Engineer: The target is a macro domain-containing protein, possibly just one domain of it: MQIHYRQAGLTVAEGDITRFDGDAIVNAANRSLLGGGGVDGAIHRAAGPQLLEACRALRQHDWPDGLPVGEVALTPGFRLPAGHVIHTVGPVYAESEDPRGQLAACYRHALALADEQGFTRLAFPAISTGVYGYPSAEAAAVVAEVMRERLPQLPGLEVTLVFFSAADAEAFVQVAGW

The starting minibinder is: MSRRRLRRLRRALRRLRRRMRRLQRRQRRLARESGHGVDDAERFRVWFQLLAASRAYRAVKREYEREAARQ

In silico complex, binder last:
Amino acid sequence: MQIHYRQAGLTVAEGDITRFDGDAIVNAANRSLLGGGGVDGAIHRAAGPQLLEACRALRQHDWPDGLPVGEVALTPGFRLPAGHVIHTVGPVYAESEDPRGQLAACYRHALALADEQGFTRLAFPAISTGVYGYPSAEAAAVVAEVMRERLPQLPGLEVTLVFFSAADAEAFVQVAGW
Amino acid sequence: MSRRRLRRLRRALRRLRRRMRRLQRRQRRLARESGHGVDDAERFRVWFQLLAASRAYRAVKREYEREAARQ
Repeated sequence: MQIHYRQAGLTVAEGDITRFDGDAIVNAANRSLLGGGGVDGAIHRAAGPQLLEACRALRQHDWPDGLPVGEVALTPGFRLPAGHVIHTVGPVYAESEDPRGQLAACYRHALALADEQGFTRLAFPAISTGVYGYPSAEAAAVVAEVMRERLPQLPGLEVTLVFFSAADAEAFVQVAGW
Repeated sequence: MSRRRLRRLRRALRRLRRRMRRLQRRQRRLARESGHGVDDAERFRVWFQLLAASRAYRAVKREYEREAARQ
């Protein structure tokens, strides 16, 4: 990964999240949990078929109506270098009555789960900024606010924000004002 | 509705919490050892058991809280 920012438990990087070798990666999933395109598809391909089987078990036993927007669910990483996957569902920007609150909930709940699990290294992709339509600068402001608030409370946790392109990583750093 | 029922529920919560901690440690060991898919069936089984234990814990906790509120 190429690093664009690193300070105080936060790294902003350009790269492929499926190659992150920490305790967990976050998956930008859909409500079905049963796979999709984009980063979700890449994670499923890299993890192998047992990731889908675990997601089906979550749908059968814990989330029969789907994973709500802003909620999180944990699975093993299987063939991923990361030990686990934290699945979350971001808002579809134009359809949400509270896209800012829902996006923040994705990050807050993922951080809380990571802390509860005793994880020390966690990576996030961009959530909702692709086909879900969240404007990149507004999303970056939400993420920066959550990280500024929460990371001082989680000193054992190192977070990496992984962007697909250098331009996206650099834009995030500019908006965050770190 | 008795103090005896509250004690039974507390003991169940402690047992479930101990089981969850043991399963979490096993899950972490398996994640470190297998990084590339060795014994994926065991990882699935341990994760699935942990999921079930977590559900049981939450159900007993809700019952404990309801019973405590009656006291």

Analyst: Every structure and binding effect here is a computer prediction, not a measurement.

Engineer: The first candidate is R21K, in the binder's first helix, where R21 has no steady contact with the target.

Analyst: Predicted binding is essentially unchanged. Lysine makes no lasting contact either, and it preserves the charge. The starting design remains the current lead.

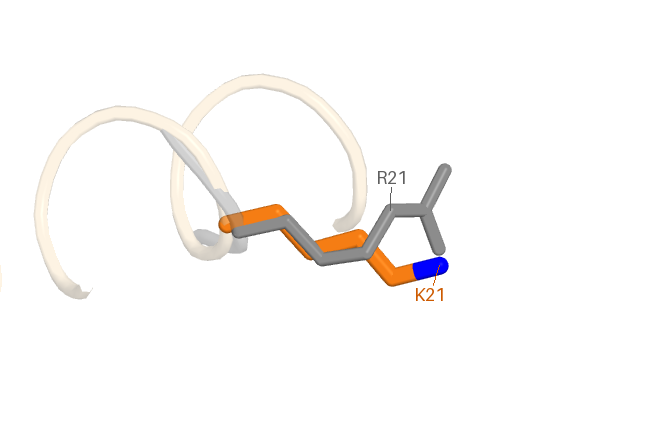
R21K, with no target residue near enough to draw; close-ups show old side chains in gray, new ones in orange and target residues in blue. Throughout, dashed lines are the polar contacts of just the one model drawn; the text follows the consensus of the predictions, so the two can differ.

Engineer: What about A31I? That first-helix alanine rests against the target's G83.

Analyst: It comes out far behind in the prediction, with no reliable placement on the target. Alanine lies close to a loop there, and a branched side chain probably lacks room.

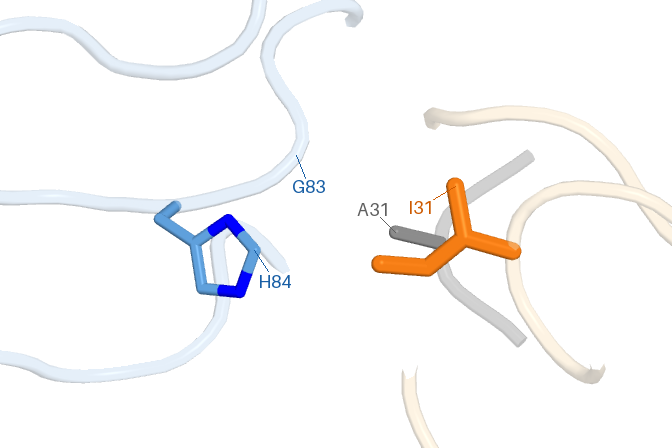
A31I beside target G83 and H84.

Engineer: And G35Q/D40E? G35 is in the binder's connecting loop, without steady contacts; D40, in its second helix, leans on target F78.

Analyst: The modelled interaction is about as strong as before. Q35 stays free, E40 meets target Q50 and forms a salt bridge with R79, and binder W47 adds packing against target L74. These contacts bring no net gain, so neither mutation is kept.

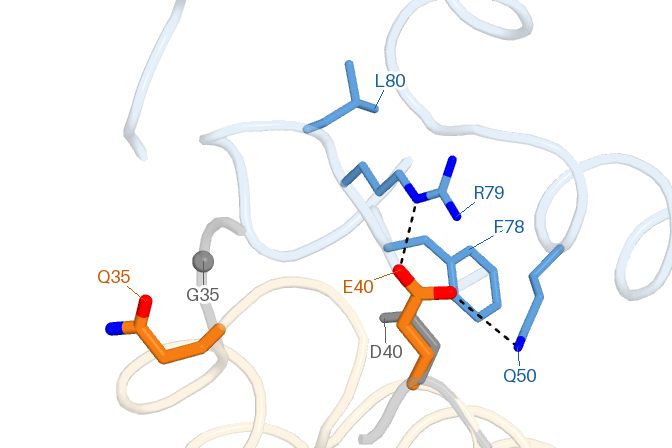
G35Q/D40E with target Q50, F78, R79 and L80.

Engineer: F44L/R58N changes the second helix. F44 sits against target E53, A54 and F78, and R58 pairs with target D62.

Analyst: Predicted binding is sharply reduced, and the binder's position becomes uncertain. Losing the aromatic ring or the salt bridge could each be responsible.

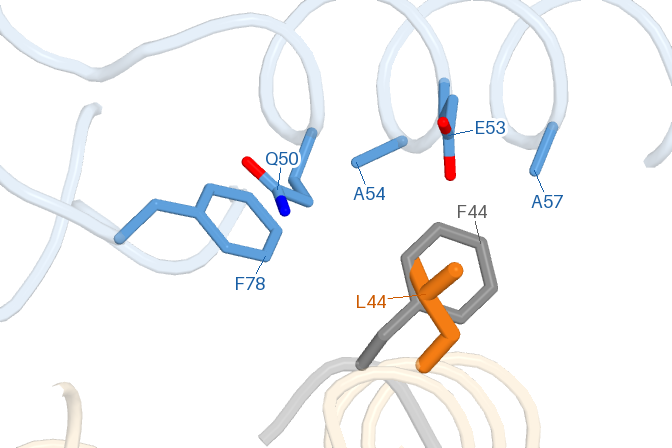
The F44L mutation with target Q50, E53, A54, A57 and F78.

Engineer: How does Q27R/F48Y fare? In the first helix, Q27 touches and hydrogen-bonds to target H84; in the second, F48 lies against target A57 and H61.

Analyst: The modelled interaction gets much weaker, leaving no trustworthy arrangement. Arginine may fit poorly beside H84, but the tyrosine could share the blame.

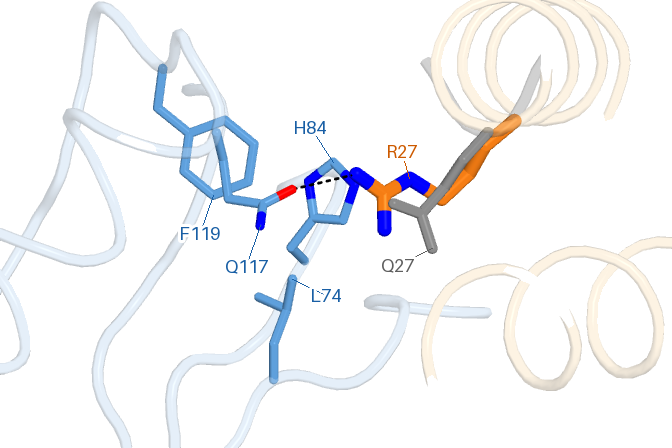
The Q27R mutation with target L74, H84, Q117 and F119.

Engineer: Next is R28N. This first-helix arginine hydrogen-bonds to the backbone of target Q117.

Analyst: The prediction is about level. The shorter asparagine only grazes target H84, Q117 and F119, suggesting that the hydrogen bond is dispensable here. The current lead stays.

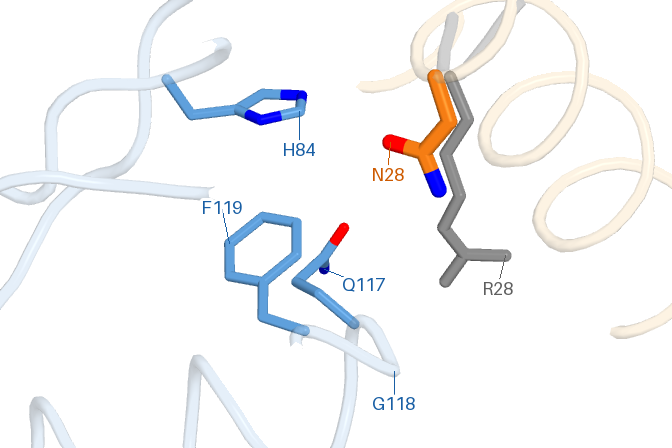
R28N with target H84, Q117, G118 and F119.

Engineer: What does F48R do, replacing the ring against target A57 and H61?

Analyst: It comes out ahead in the prediction and becomes the current lead. R48 forms a salt bridge with target D62, and the binder shifts. Its R17 now hydrogen-bonds to the backbone of target D115 and E116, and its Q24 takes over from Q27 in packing against target H84. Binder R28 loses its backbone bond, and D40 leaves target F78. The charge pairing and the new seating probably both help.

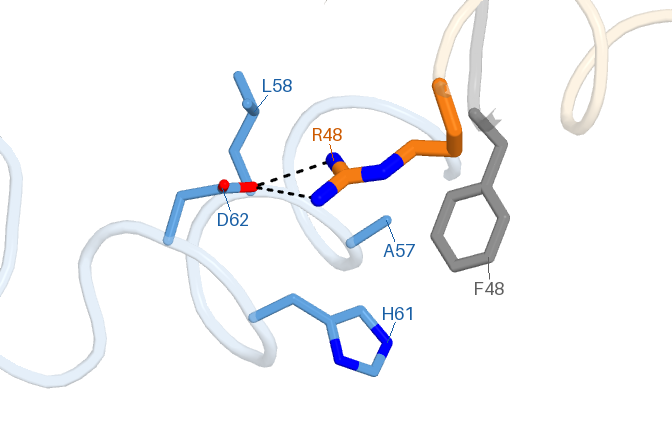
F48R with target A57, L58, H61 and D62.

Engineer: Then R28K/Y57S? R28 now just brushes target G83, while Y57, in the second helix, rests on target E116.

Analyst: Predicted binding falls steeply, with no dependable bound structure. Given how little R28 touches, losing tyrosine's broad surface is the likelier cause, though that isn't isolated.

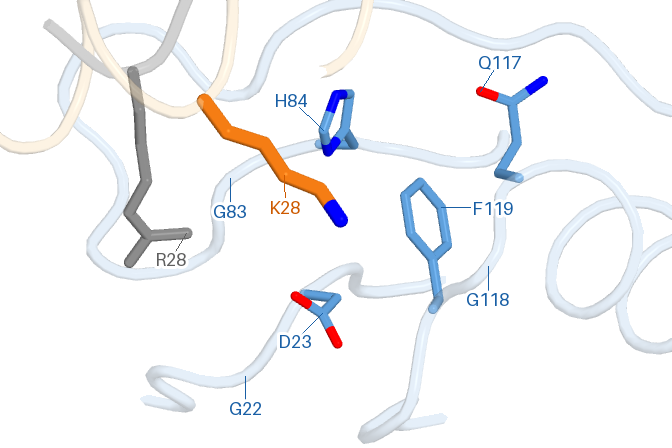
The R28K mutation with target G22, D23, G83, H84, Q117, G118 and F119.

Engineer: D39N alters a loop residue with no steady target contact. What happens?

Analyst: The modelled interaction gets far weaker. N39 makes no contact either, yet the binder moves. Its R17 and Q24 contacts vanish, Q27 and R28 regain their earlier ones, and H36 reaches target P81. Local contacts don't explain this; aspartate might stabilize the start of the second helix.

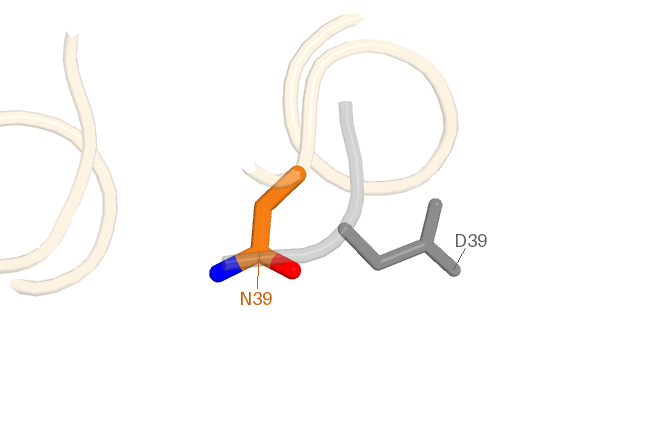
D39N, with the old binder laid onto the new pose and no target residue near enough to draw.

Engineer: And M20F, where the first-helix methionine lightly touches target E116 and Q117?

Analyst: That candidate lands well behind in the prediction, without a convincing fit. A rigid ring may crowd a spot that flexible methionine can adapt to.

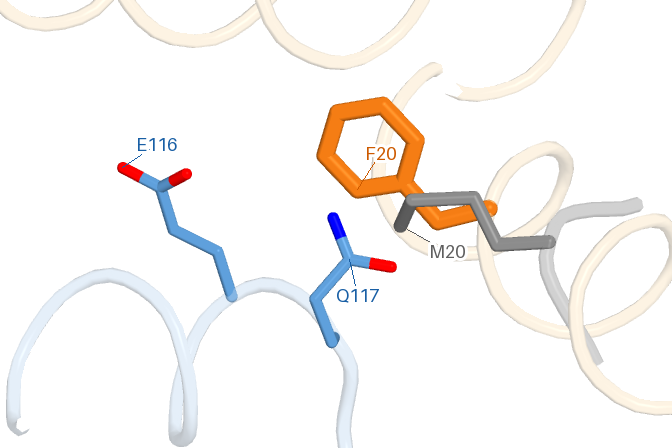
M20F beside target E116 and Q117.

Engineer: What about D40I? In the current lead, D40 hydrogen-bonds to target Q50.

Analyst: Predicted binding is reduced. Isoleucine hardly reaches Q50, so it seems to give up the hydrogen bond without supplying useful packing.

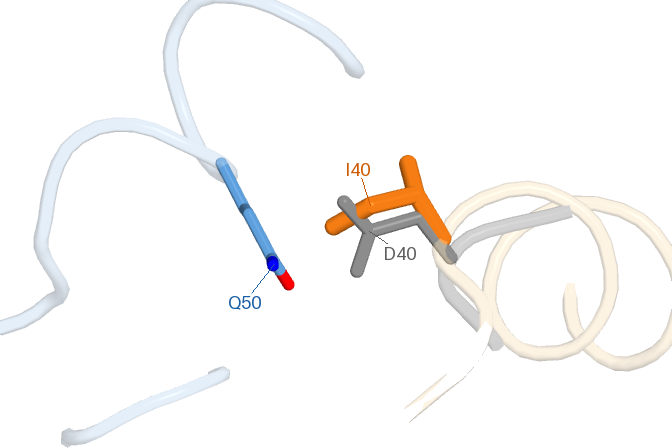
D40I beside target Q50.

Engineer: R48Y replaces the arginine paired with target D62. How does it compare?

Analyst: It comes out behind in the prediction. Tyrosine lies against target A57 and H61 and hydrogen-bonds to H61. The binder shifts, losing its R17 and Q24 contacts, while D40 returns to target F78 and binder R43 bonds to the backbone of F78 and G83. Both aromatic residues at 48 apparently favor a poorer seating than arginine does.

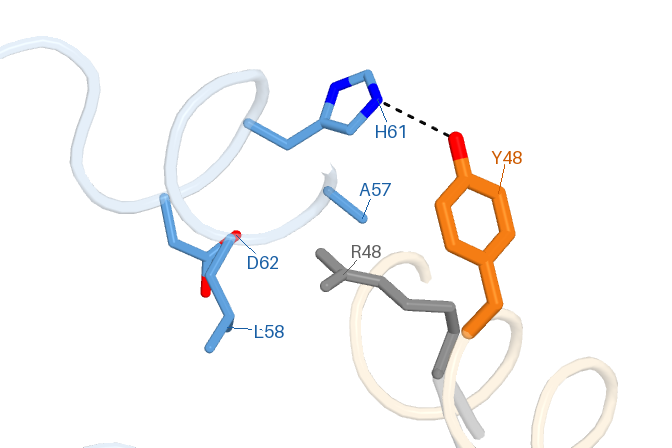
R48Y with target A57, L58, H61 and D62.

Engineer: And D40M, at the aspartate that bonds to target Q50?

Analyst: The modelled interaction gets stronger, making this the current lead. M40 lies against Q50, and binder M20 settles onto target E116 and Q117. Binder Q24 and Q27 lose packing on target H84 and P76 respectively, and binder R43 loses a hydrogen bond to Q50. Methionine's long, unbranched, nonpolar chain probably reaches a surface that isoleucine cannot.

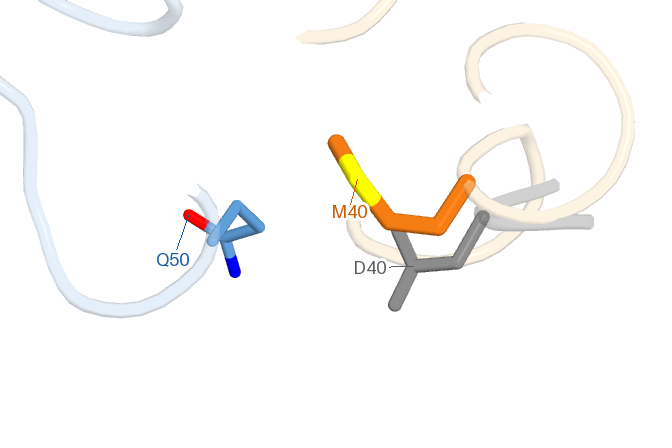
D40M beside target Q50.

Engineer: How about Y57W, changing the ring that rests on target E116?

Analyst: Predicted binding holds steady. Tryptophan keeps that contact, and binder R43 picks up target F78. Either ring seems adequate, and the current lead keeps its tyrosine.

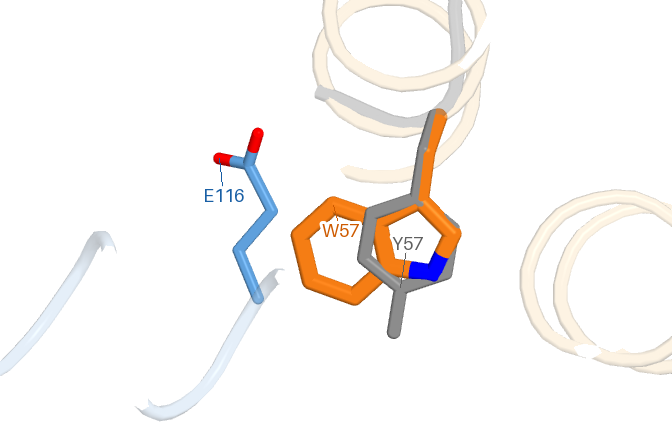
Y57W beside target E116.

Engineer: M40S/Y57N changes the residues lying against target Q50 and E116. What follows?

Analyst: The modelled interaction weakens greatly, and no clear binding position emerges. Both replacements are smaller and polar, so lost packing is plausible at either site.

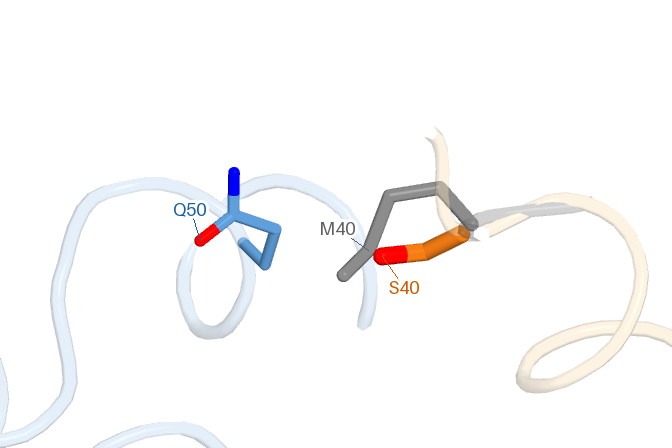
The M40S mutation near target Q50, with the variant laid onto the earlier design's pose.

Engineer: What of F44W/R48A? F44 contacts target E53, A54 and F78, and R48 pairs with target D62.

Analyst: It comes out far behind in the prediction, and its placement is unreliable. Tryptophan may overfill the site, and alanine cannot make the salt bridge; their effects can't be separated.

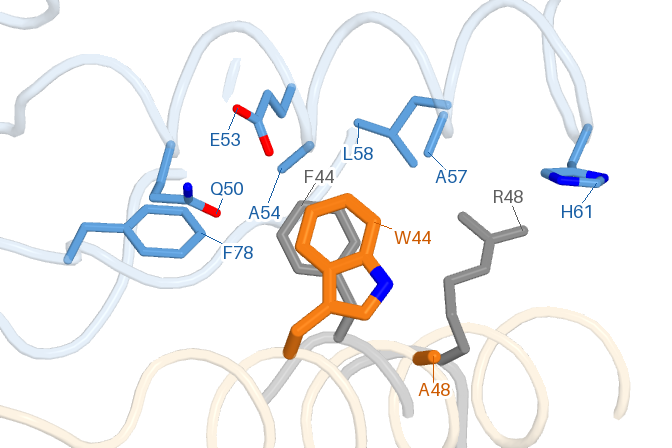
F44W/R48A with target Q50, E53, A54, A57, L58, H61 and F78.

Engineer: And H36Y/R43I? H36, in the loop, has no steady contact, and second-helix R43 only skims target F78.

Analyst: Predicted binding is improved, and both mutations join the current lead. I43 packs against F78, while Y36 stays free. Binder Q24 and Q27 regain target H84 and P76, and binder R28 bonds to the backbone of target P81, although binder R55 loses its salt bridge with target D62. Nonpolar contact with F78 is a plausible reason, but neither mutation appears alone.

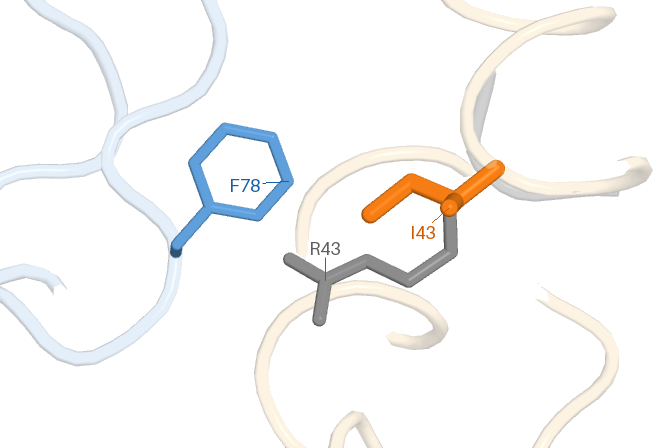
The R43I mutation beside target F78.

Engineer: Which design is best overall?

Analyst: That one, H36Y/D40M/R43I/F48R. It comes out far ahead of the start in the prediction, with a confidently modelled interface: MSRRRLRRLRRALRRLRRRMRRLQRRQRRLARESGYGVDMAEIFRVWRQLLAASRAYRAVKREYEREAARQ

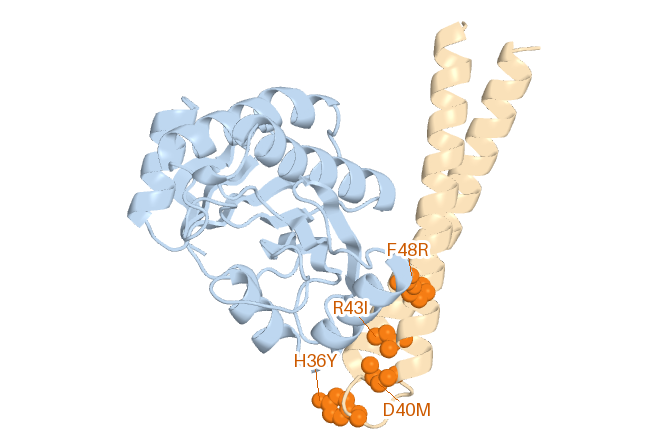
The final complex, with the target pale blue, the binder pale orange and side chains that differ from the start as orange spheres.

Engineer: So what does this target want from a binder?

Analyst: The predictions favor a nonpolar core with polar contacts around it. Binder A31, M40, I43 and F44 gather around target F78, with M40 also reaching Q50. Binder W47, never varied, lies against target A54, A57, L58, T75 and P76 and bonds to the backbone of L74, which binder L51 also touches.

Around that core, positive side chains meet acidic ones: binder R48, R58 and K61 pair with target D62, E116 and D115 respectively. Binder M20 and Y57 cover target E116, while binder R17, Q24, Q27 and R28 supply hydrogen bonds along the first helix.

On the binder, the predictions favor a small residue at 31, methionine at 20 and 40, arginine at 48 and aspartate at 39. Less certainly, since the evidence involves paired mutations, they favor glutamine at 27, isoleucine at 43, phenylalanine at 44 and an aromatic ring at 57. They argue against added bulk at 20 or 31, isoleucine at 40, a ring at 48, and assuming that a residue without target contacts is free to change.